# Reading an antibody interface on a Planctomycetales transport-associated protein

The target is a transport-associated protein from Planctomycetales, possibly a single domain of it: MEALAPACALVDHVHGLLSQSPHIAPRDLQVIADEGAVRLHGTVGSFFQKQMAQELLRRVDGVERIENLLQVNW

The starting binder is an antibody Fv: VH: EVQLVESGGGLVQPGGSLRLSCAASGFTFSDYIIHWVRQAPGKGLEWVASIFPEVSYTSYADSVKGRFTISADTSKNTAYLQMNSLRAEDTAVYYCARDGDPETSSIDLLGYWGQGTLVTVSS VL: DIQMTQSPSSLSASVGDRVTITCRASQSIKNFLAWYQQKPGKAPKLLIYSASYLQSGVPSRFSGSRSGTDFTLTISSLQPEDFATYYCQQSYTSIFEFTFGQGTKVEIK

The predicted pose of the binder on its target:
């Protein structure tokens, strides 16, 4: 059974997953959640890192849609 | 501008081999996933194989596992599809495609496609 | 092993008609679904991503929606350039693996 987490808890969980990943290393990361939609803002160093952020999150409980707005810029 | 150009298609007998090339330009080749998608005459689209050149990670459809090998040469900005033990059902137009566009919010899609190269497997 | 079933396999319509194409996933794929348009002799062109977002340059008469595992592509007023074959594609499995629907051919009546 899938439990719906409060928006703050989901935001904190997603932010933690991305910030703690050794492979993504985002800068100025913002996570916004609205029901099941998660929007990502911030900066990553490569398109690979942008794609891996999406790959990391696709199976997280409570995440039904990802709007990946991470900018690829160093 | 992003460009993908396939080559190497042709007529081959069953059991034969052929190598397709996908020459890429207009983007940092190693940062993107390259896919091969094929379309048999009069039929739909079928994903075949993918490669992420930076990490050399590959994935294959069950229908081609053990017979096809995807590879990349980052020094030439080119992906390859080595096709062995070819069968009649491998007859198709083979497209290479790049995943995602950095300007969109979704990156698990096929935003850029080549024009395709025809492979005919016939006795 | 996620199967995508499109319906109908073909349809005939007139310019100005509202056209609806459905794609059903064999299990939840969340919103990891794209729609493509393909004209004869050409490579597919991306129309819709993440189930409902229009790709840049795609006319607003195209829209996508989701209800559970059912996804719908709608053309609100069919134009002559919209006669083509349409494919849905799931990417939920991974960023490396895709499954396409069988296609829906939209023909002139």
């Amino acid at each position: 059974m899938e439990a719906l987490a409060p928006a703050c808890a989901l935001v904190d969980h997603v932010h933690g997953l991305l910030s703690q990943s050794p492979h993504i290393a985002p800068r100025d990361l913002q996570v916004i959640a609205d029901e099941g939609a998660v929007r990502l803002h911030g900066t990553v160093g490569s398109f690979f890192q942008k794609q891996m952020a999406q790959e990391l999150l696709r199976r997280v409980d409570g995440v039904e849609r990802i709007e990946n707005l991470l900018q690829v810029n160093w | 501008e992003v460009q993908l150009v396939e080559s190497g298609g042709g007529l081959v007998q069953p059991g034969g081999s052929l190598r397709l090339s996908c020459a890429a330009s207009g983007f940092t080749f190693s940062d993107y996933i390259i896919h091969w998608v094929r379309q048999a005459p009069g039929k739909g689209l079928e994903w075949v194989a993918s490669i992420f050149p930076e990490v050399s990670y590959t994935s294959y459809a069950d229908s081609v596992k053990g017979r096809f090998t995807i590879s990349a040469d980052t020094s030439k900005n080119t992906a390859y599809l080595q096709m062995n033990s070819l069968r009649a059902e491998d007859t198709a137009v083979y497209y290479c495609a790049r995943d995602g566009d950095p300007e969109t919010s979704s990156i698990d899609l096929l935003g850029y496609w080549g024009q395709g190269t025809l492979v005919t497997v016939s006795s | 092993d996620i199967q995508m079933t499109q319906s109908p396999s073909s349809l005939s319509a007139s310019v100005g008609d509202r056209v609806t194409i459905t794609c059903r996933a064999s299990q939840s794929i969340k919103n990891f679904l794209a729609w493509y348009q393909q004209k004869p002799g050409k490579a597919p062109k991306l129309l819709i991503y993440s189930a409902s977002y229009l790709q840049s340059g795609v006319p607003s008469r195209f829209s996508g929606s989701r209800s559970g595992t059912d996804f719908t592509l709608t053309i609100s007023s069919l134009q002559p350039e919209d006669f083509a074959t349409y494919y849905c594609q799931q990417s939920y499995t991974s960023i490396f693996e895709f499954t396409f629907g069988q296609g829906t051919k939209v023909e002139i009546k």

The site spans a target helix carrying Phe47, Phe48, Lys50, Gln51, Gln54, Glu55 and Arg58, the loop after it, and a strand carrying Arg65 and Ile66. At the start, the heavy chain (HC) covers the two phenylalanines and reaches along the helix, while the light chain (LC) meets the stretch from Glu55 to Ile66.

Binder residues are marked HC or LC, and unmarked ones belong to the target. Numbering is sequential along each chain and follows no antibody scheme. Each variant is compared with the template, the best design up to that point. All structures and outcomes here come from computation, and none has been measured in an experiment.

## The strand and the loop before it

What happens on changing LC serine 52 to valine? The modelled interaction stays about the same. The serine in CDR-L2 hydrogen bonds to Arg65, whereas valine has no hydroxyl and makes no lasting contact. That bond appears to be dispensable, and the starting design remains the template.

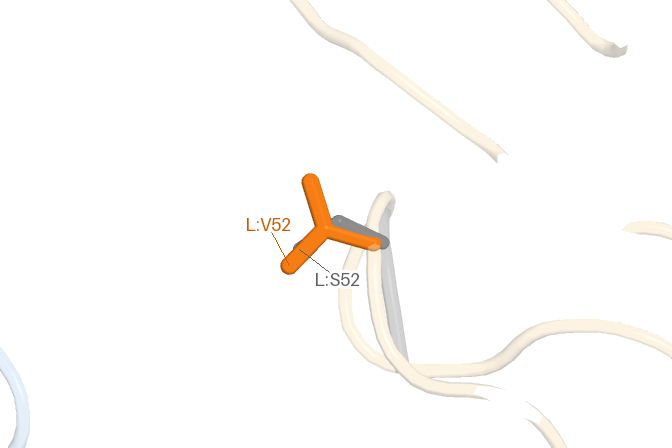
LC serine 52 to valine, with the old binder laid onto the new pose, the old side chain gray and the new one orange; target residues, blue in these close-ups, are too distant to appear here. Dashes in these pictures mark polar contacts in a single prediction; the text follows the consensus of the predictions, so the two can differ.

What about the next position, LC tyrosine 53 to histidine? Again the modelled interaction hardly moves, so the template stands. Both rings rest against Arg65, suggesting that a smaller ring serves equally well. Elsewhere, HC Pro102 loses its contacts with Phe47 and Lys50, at no evident net cost.

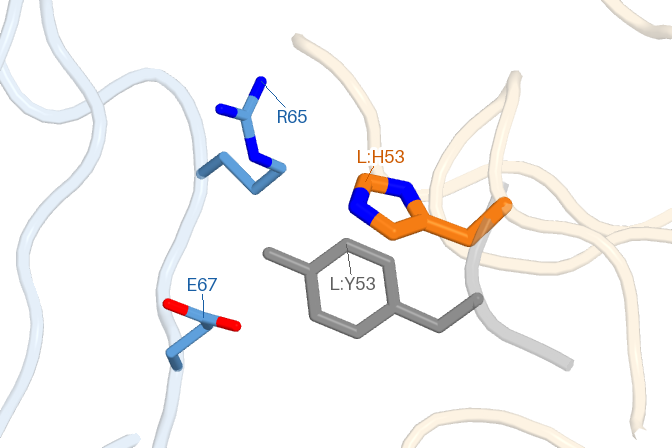
LC tyrosine 53 to histidine, beside Arg65 and Glu67.

How does the design respond to HC serine 105 to glycine together with LC lysine 30 to glycine? The modelled interaction gets weaker, and the binder can no longer be placed reliably. In the template, HC Ser105 lies against Glu67 and pairs backbone to backbone with Asn68. LC Lys30 hydrogen bonds to the backbone of Arg58 and Val63 and packs against Val63 and Glu64. Glycine removes both side chains and may loosen both loops, but this variant cannot divide the blame.

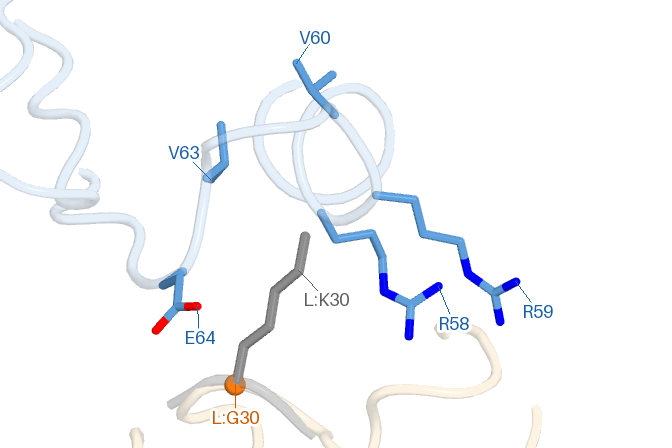
LC lysine 30 to glycine, with Arg58, Arg59, Val60, Val63 and Glu64.

What follows from LC serine 50 to aspartate? The modelled interaction gets stronger, and this variant becomes the template. The serine has a backbone hydrogen bond with Arg65, while the aspartate only grazes Ile66, so the contacts do not explain the gain. A negative charge near Arg65 may help, although this model shows no salt bridge between them.

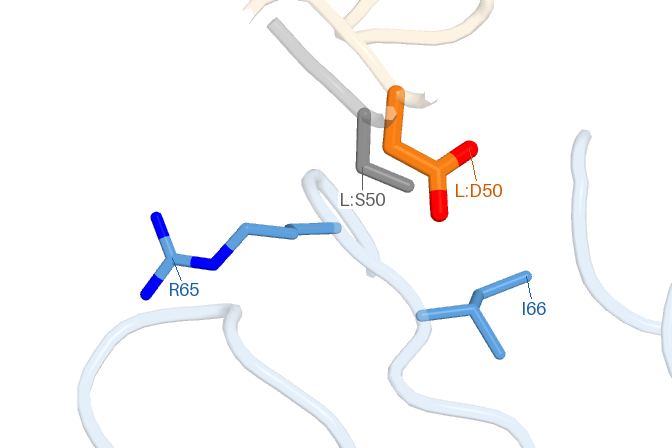
LC serine 50 to aspartate, near Arg65 and Ile66.

And LC tyrosine 92 to asparagine? This makes the modelled interaction much weaker, with no dependable pose. The tyrosine in CDR-L3 lies against Arg59. An aromatic ring offers arginine a broad, flat surface that a short amide cannot match, which may be why the substitution costs so much.

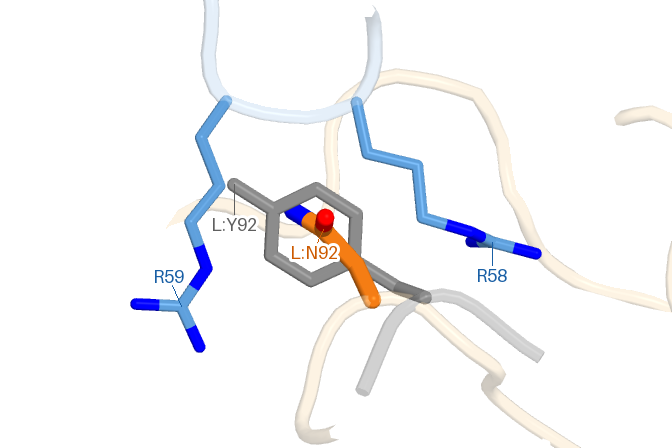
LC tyrosine 92 to asparagine, with Arg58 and Arg59.

## The helix and its flanks

What does HC aspartate 99 to phenylalanine do? It strengthens the modelled interaction and is carried forward alongside LC Asp50. The aspartate in CDR-H3 touches Phe47 and hydrogen bonds to Gln51. The phenylalanine only brushes these two, and HC Thr104 loses a backbone hydrogen bond with Lys50. The contacts therefore give no clear reason for the gain. Possibly a nonpolar ring is easier to shield from water beside Phe47 than a charged carboxylate.

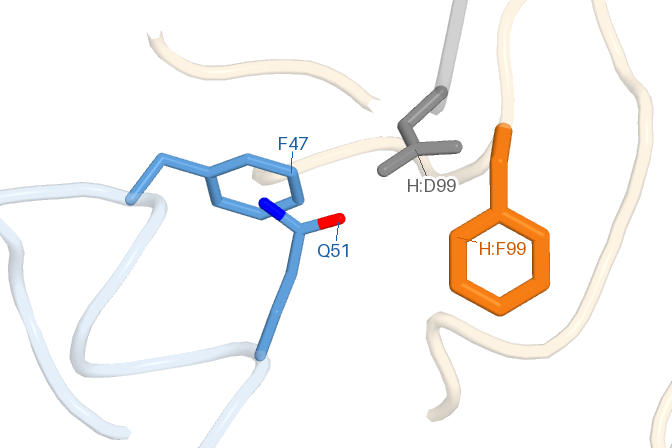
HC aspartate 99 to phenylalanine, beside Phe47 and Gln51.

How does LC serine 94 to leucine fare? The modelled interaction weakens. The serine lightly touches Glu55, Arg58 and Arg59, and the leucine reaches only Glu55, just as lightly. Neighboring LC Thr93 loses its backbone hydrogen bond with Arg59. HC Ile33 and HC Phe99 gain packing against Gln51, and HC Ile107 against Asn68, without making up the difference. A small polar residue seems better suited to these charged surroundings.

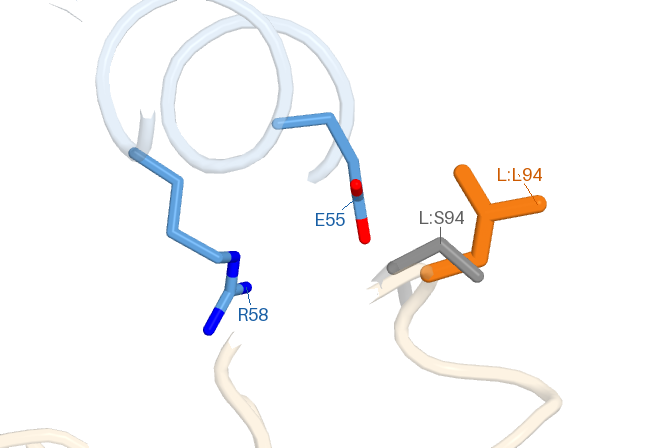
LC serine 94 to leucine, near Glu55 and Arg58.

What is the effect of LC isoleucine 95 to glutamate? Here too the modelled interaction gets weaker. The isoleucine packs against Glu55 and shares a backbone hydrogen bond with it. Glutamate keeps that bond and adds others, including a salt bridge with Arg58, and it also touches Gln51. However, it brings its negative charge close to Glu55. Repulsion, or the loss of the isoleucine's snug fit, may outweigh the new contacts.

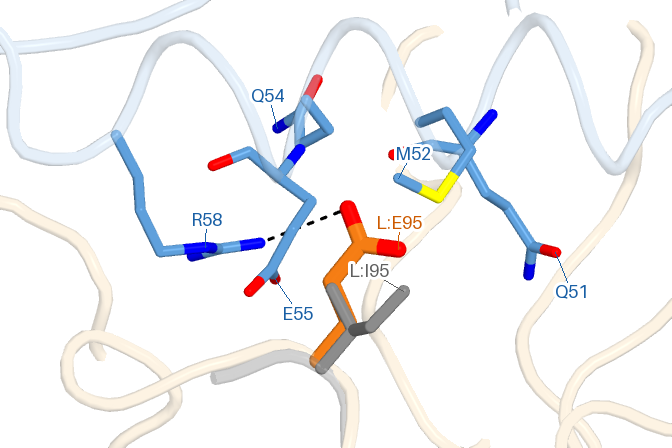
LC isoleucine 95 to glutamate, among Gln51, Met52, Gln54, Glu55 and Arg58.

What comes of LC tyrosine 53 to phenylalanine? The modelled interaction is essentially unchanged, and the template keeps its tyrosine. Phenylalanine lies against Arg65 as tyrosine does. Taken with the histidine variant, this suggests that the hydroxyl contributes little.

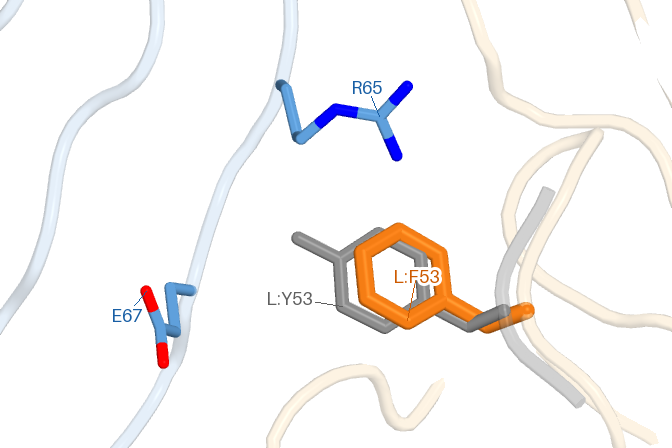
LC tyrosine 53 to phenylalanine, with Arg65 and Glu67.

What if LC threonine 93 to tryptophan is combined with LC isoleucine 95 to aspartate? The modelled interaction becomes far weaker. Neither new residue holds a contact, so the backbone hydrogen bonds with Arg59 and Glu55 disappear, as does the isoleucine's packing. LC Ser91 gains a hydrogen bond to Arg58 and LC Phe96 meets Glu55, which hints that CDR-L3 has shifted. The bulky ring, the acid near Glu55 or both could be responsible.

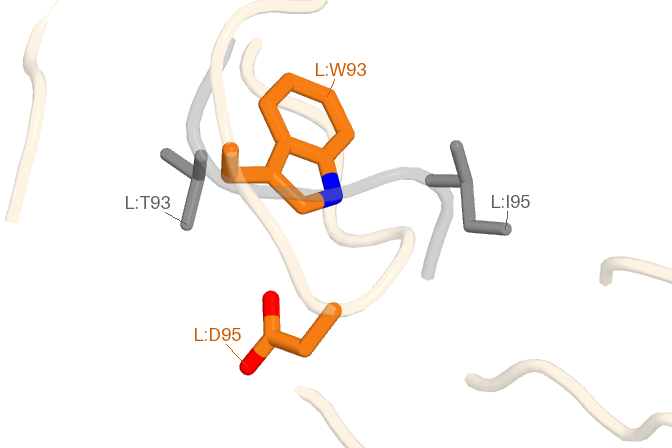
LC threonine 93 to tryptophan and LC isoleucine 95 to aspartate, with the old binder laid onto the new pose and no target residue near enough to draw.

## CDR-H1 and the light-chain loops

Where does HC aspartate 31 to glutamate, paired with LC isoleucine 95 to phenylalanine, leave the design? It leaves the modelled interaction weaker. In the current template, HC Asp31 packs against Phe47 and Trp74 and has a backbone hydrogen bond with Gln51. The longer glutamate retains only a faint touch on Phe47. LC Phe95 spreads across Gln51, Met52 and Glu55 but lacks the backbone bond with Glu55. Since both positions give something up, either could contribute.

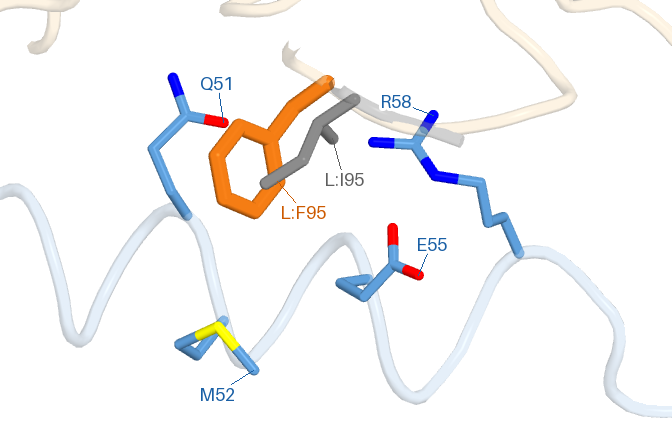
LC isoleucine 95 to phenylalanine, with Gln51, Met52, Glu55 and Arg58.

What does HC methionine in the same place bring, that is, HC aspartate 31 to methionine alone? A weaker modelled interaction results. Methionine keeps the contact with Trp74 but loses those with Phe47 and Gln51. Although a nonpolar side chain might seem natural beside aromatic residues, the short aspartate apparently fits this spot better.

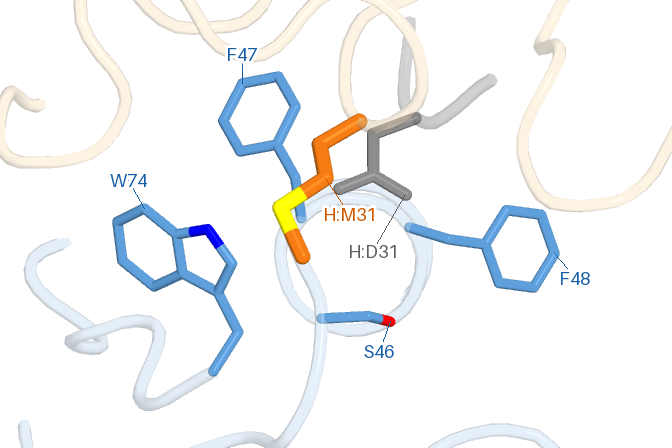
HC aspartate 31 to methionine, near Ser46, Phe47, Phe48 and Trp74.

How about LC lysine 30 to aspartate? The modelled interaction weakens sharply, and no trustworthy pose emerges. In this template the lysine hydrogen bonds to the backbone of Arg58, Val60 and Val63, where the helix turns into a loop. Backbone carbonyls at such a helix end suit a positive amino group. Aspartate is shorter, cannot donate those bonds and would put a negative charge near Glu64. Together with the earlier glycine variant, this points to the lysine as an anchor.

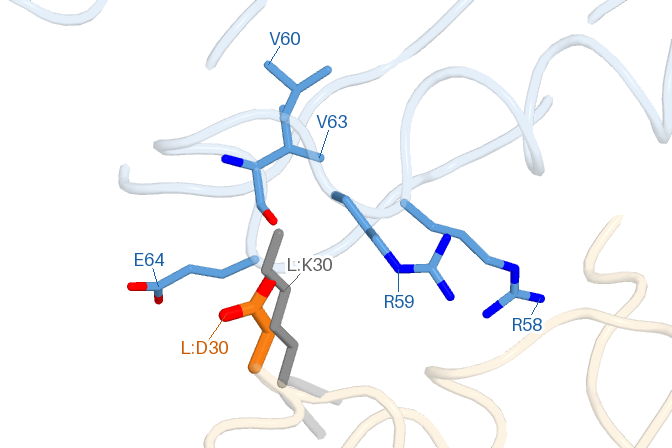
LC lysine 30 to aspartate, with Arg58, Arg59, Val60, Val63 and Glu64.

What does LC isoleucine 95 to phenylalanine do by itself? The modelled interaction gets weaker. This time the backbone hydrogen bond with Glu55 survives, the ring covers Gln51, Met52 and Glu55, and HC Phe99 gains packing against Gln51. The contacts do not account for the loss, though a compact aliphatic side chain may simply fit better. This substitution could be enough to explain the earlier result with HC Glu31.

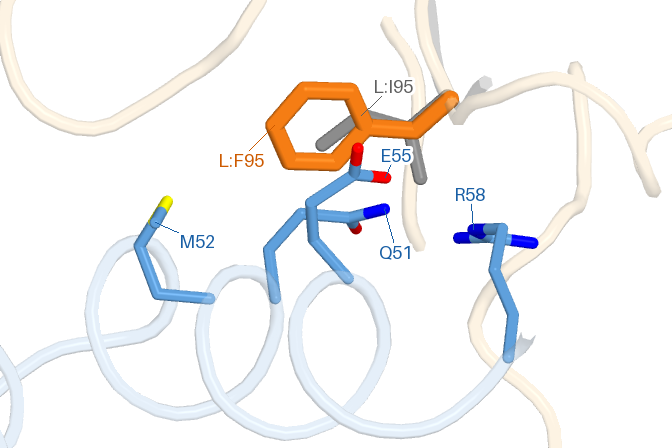
LC isoleucine 95 to phenylalanine as a single substitution, beside Gln51, Met52, Glu55 and Arg58.

What happens with HC aspartate 31 to tyrosine plus HC glycine 100 to threonine? The pair weakens the modelled interaction. The tyrosine still lies against Phe47 and Trp74 but has no backbone bond with Gln51, and the threonine loses the glycine's slight touch on Phe47. Farther along CDR-H3, HC Ile107 leaves Phe47 and HC Asp108 loses a hydrogen bond to Gln54, while HC Phe99 and LC Ile95 gain packing against Gln51. The loop may be disturbed, but neither substitution can be singled out.

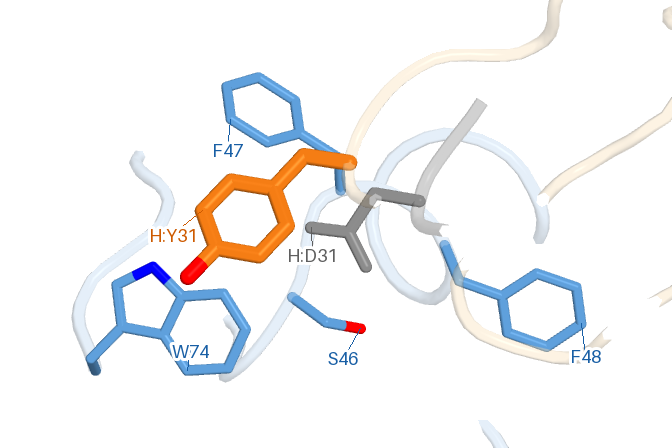
HC aspartate 31 to tyrosine, with Ser46, Phe47, Phe48 and Trp74.

## Around Arg58 and Arg65

What is the result of LC phenylalanine 32 to leucine? The modelled interaction is much weaker. The phenylalanine spans Arg58 and Ile66, whereas leucine reaches only Arg58. LC Asn31 also loses a hydrogen bond to the backbone of Glu64, and a salt bridge that LC Asp50 makes with Arg65 in this template breaks. The ring probably fills the space between helix and strand and holds its neighbors in position.

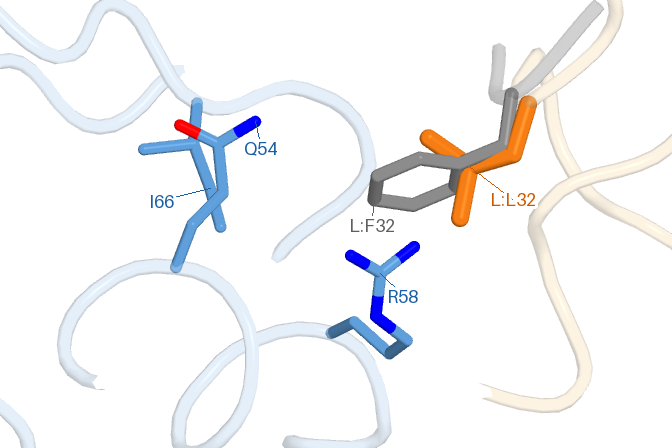
LC phenylalanine 32 to leucine, with Gln54, Arg58 and Ile66.

And LC serine 91 to leucine? No real change appears in the modelled interaction, so the template is retained. Both residues hydrogen bond to Arg58 through their backbone. A main-chain bond can survive a change of side chain, which likely explains the tolerance.

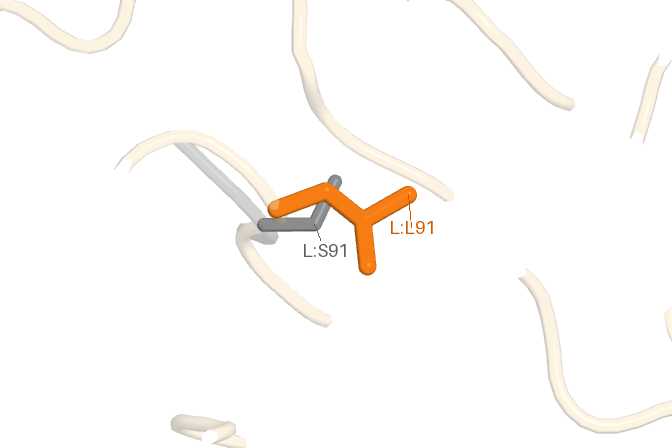
LC serine 91 to leucine, with no target residue close enough to be shown.

How do HC glycine 100 to asparagine and LC tyrosine 53 to arginine act together? The modelled interaction gets stronger, and the variant becomes the template. The asparagine skims Phe47 just as the glycine does. The arginine replaces ring packing with a positive charge close to Arg65, and the LC Asp50 salt bridge is lost. LC Tyr92 gains a backbone hydrogen bond with Arg58, but otherwise the contacts offer little explanation. Neither substitution is tested alone, so the credit belongs to the pair.

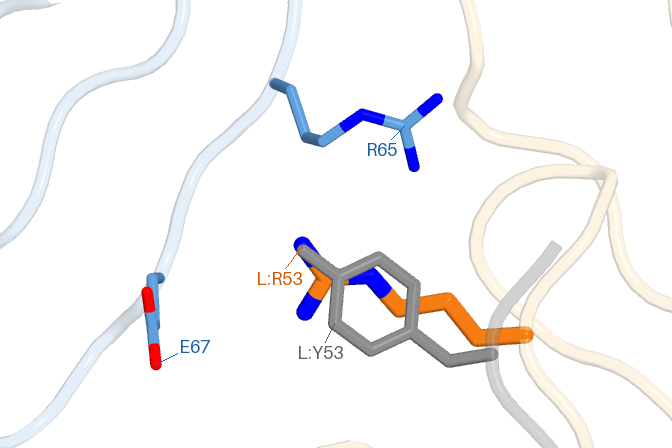
LC tyrosine 53 to arginine, near Arg65 and Glu67.

## The whole interface

That last variant is the best design overall: VH: EVQLVESGGGLVQPGGSLRLSCAASGFTFSDYIIHWVRQAPGKGLEWVASIFPEVSYTSYADSVKGRFTISADTSKNTAYLQMNSLRAEDTAVYYCARFNDPETSSIDLLGYWGQGTLVTVSS VL: DIQMTQSPSSLSASVGDRVTITCRASQSIKNFLAWYQQKPGKAPKLLIYDASRLQSGVPSRFSGSRSGTDFTLTISSLQPEDFATYYCQQSYTSIFEFTFGQGTKVEIK

It carries LC serine 50 to aspartate, HC aspartate 99 to phenylalanine, HC glycine 100 to asparagine and LC tyrosine 53 to arginine. Its modelled interaction is far stronger than that of the starting design, although the predicted interface is only moderately confident. None of the four new side chains makes an obviously favorable contact in this model, so they may act indirectly.

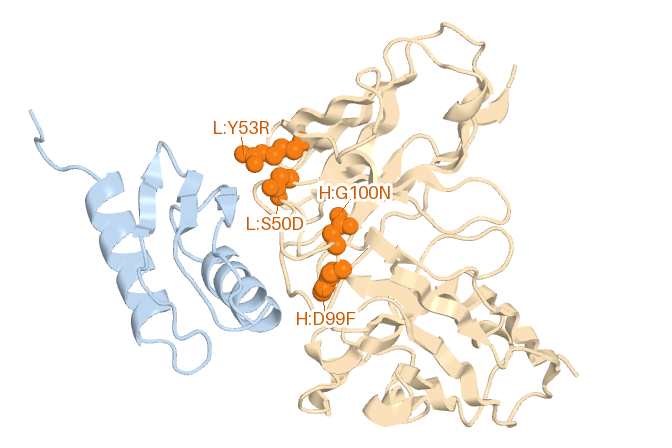
The whole final complex, with the target pale blue, the binder pale orange and the side chains that differ from the start as orange spheres.

## What the predictions favor

The clearest preferences lie where the target helix ends. The predictions favor a long, positive hydrogen-bond donor at LC 30 for the backbone of Arg58, Val60 and Val63. They also favor aromatic rings at LC 32, between Arg58 and Ile66, and at LC 92, against Arg59. The acidic or smaller replacements tried singly at these positions all weaken the modelled interaction greatly.

Beside Glu55, the models prefer a small polar residue at LC 94 and isoleucine at LC 95. Leucine at the former, and an acid or a large ring at the latter, are best avoided even when they add contacts.

Phe47, Phe48 and Trp74 are covered mainly by nonpolar side chains, including HC Tyr32, HC Ile33, HC Phe52, HC Pro102 and HC Ile107, while HC Asp108 pairs with Gln54 and Arg58. These are features of the model that no substitution tests. Nearby, the predictions favor phenylalanine over aspartate at HC 99, and the short aspartate over longer side chains at HC 31.

Near Arg65, aspartate is favored over serine at LC 50, while LC 52 and LC 53 tolerate the changes tried, as does LC 91 by Arg58. Arginine at LC 53 is supported only in company with HC Asn100. Overall, the predictions favor keeping the lysine and the two rings at the helix end while varying the more tolerant positions around them.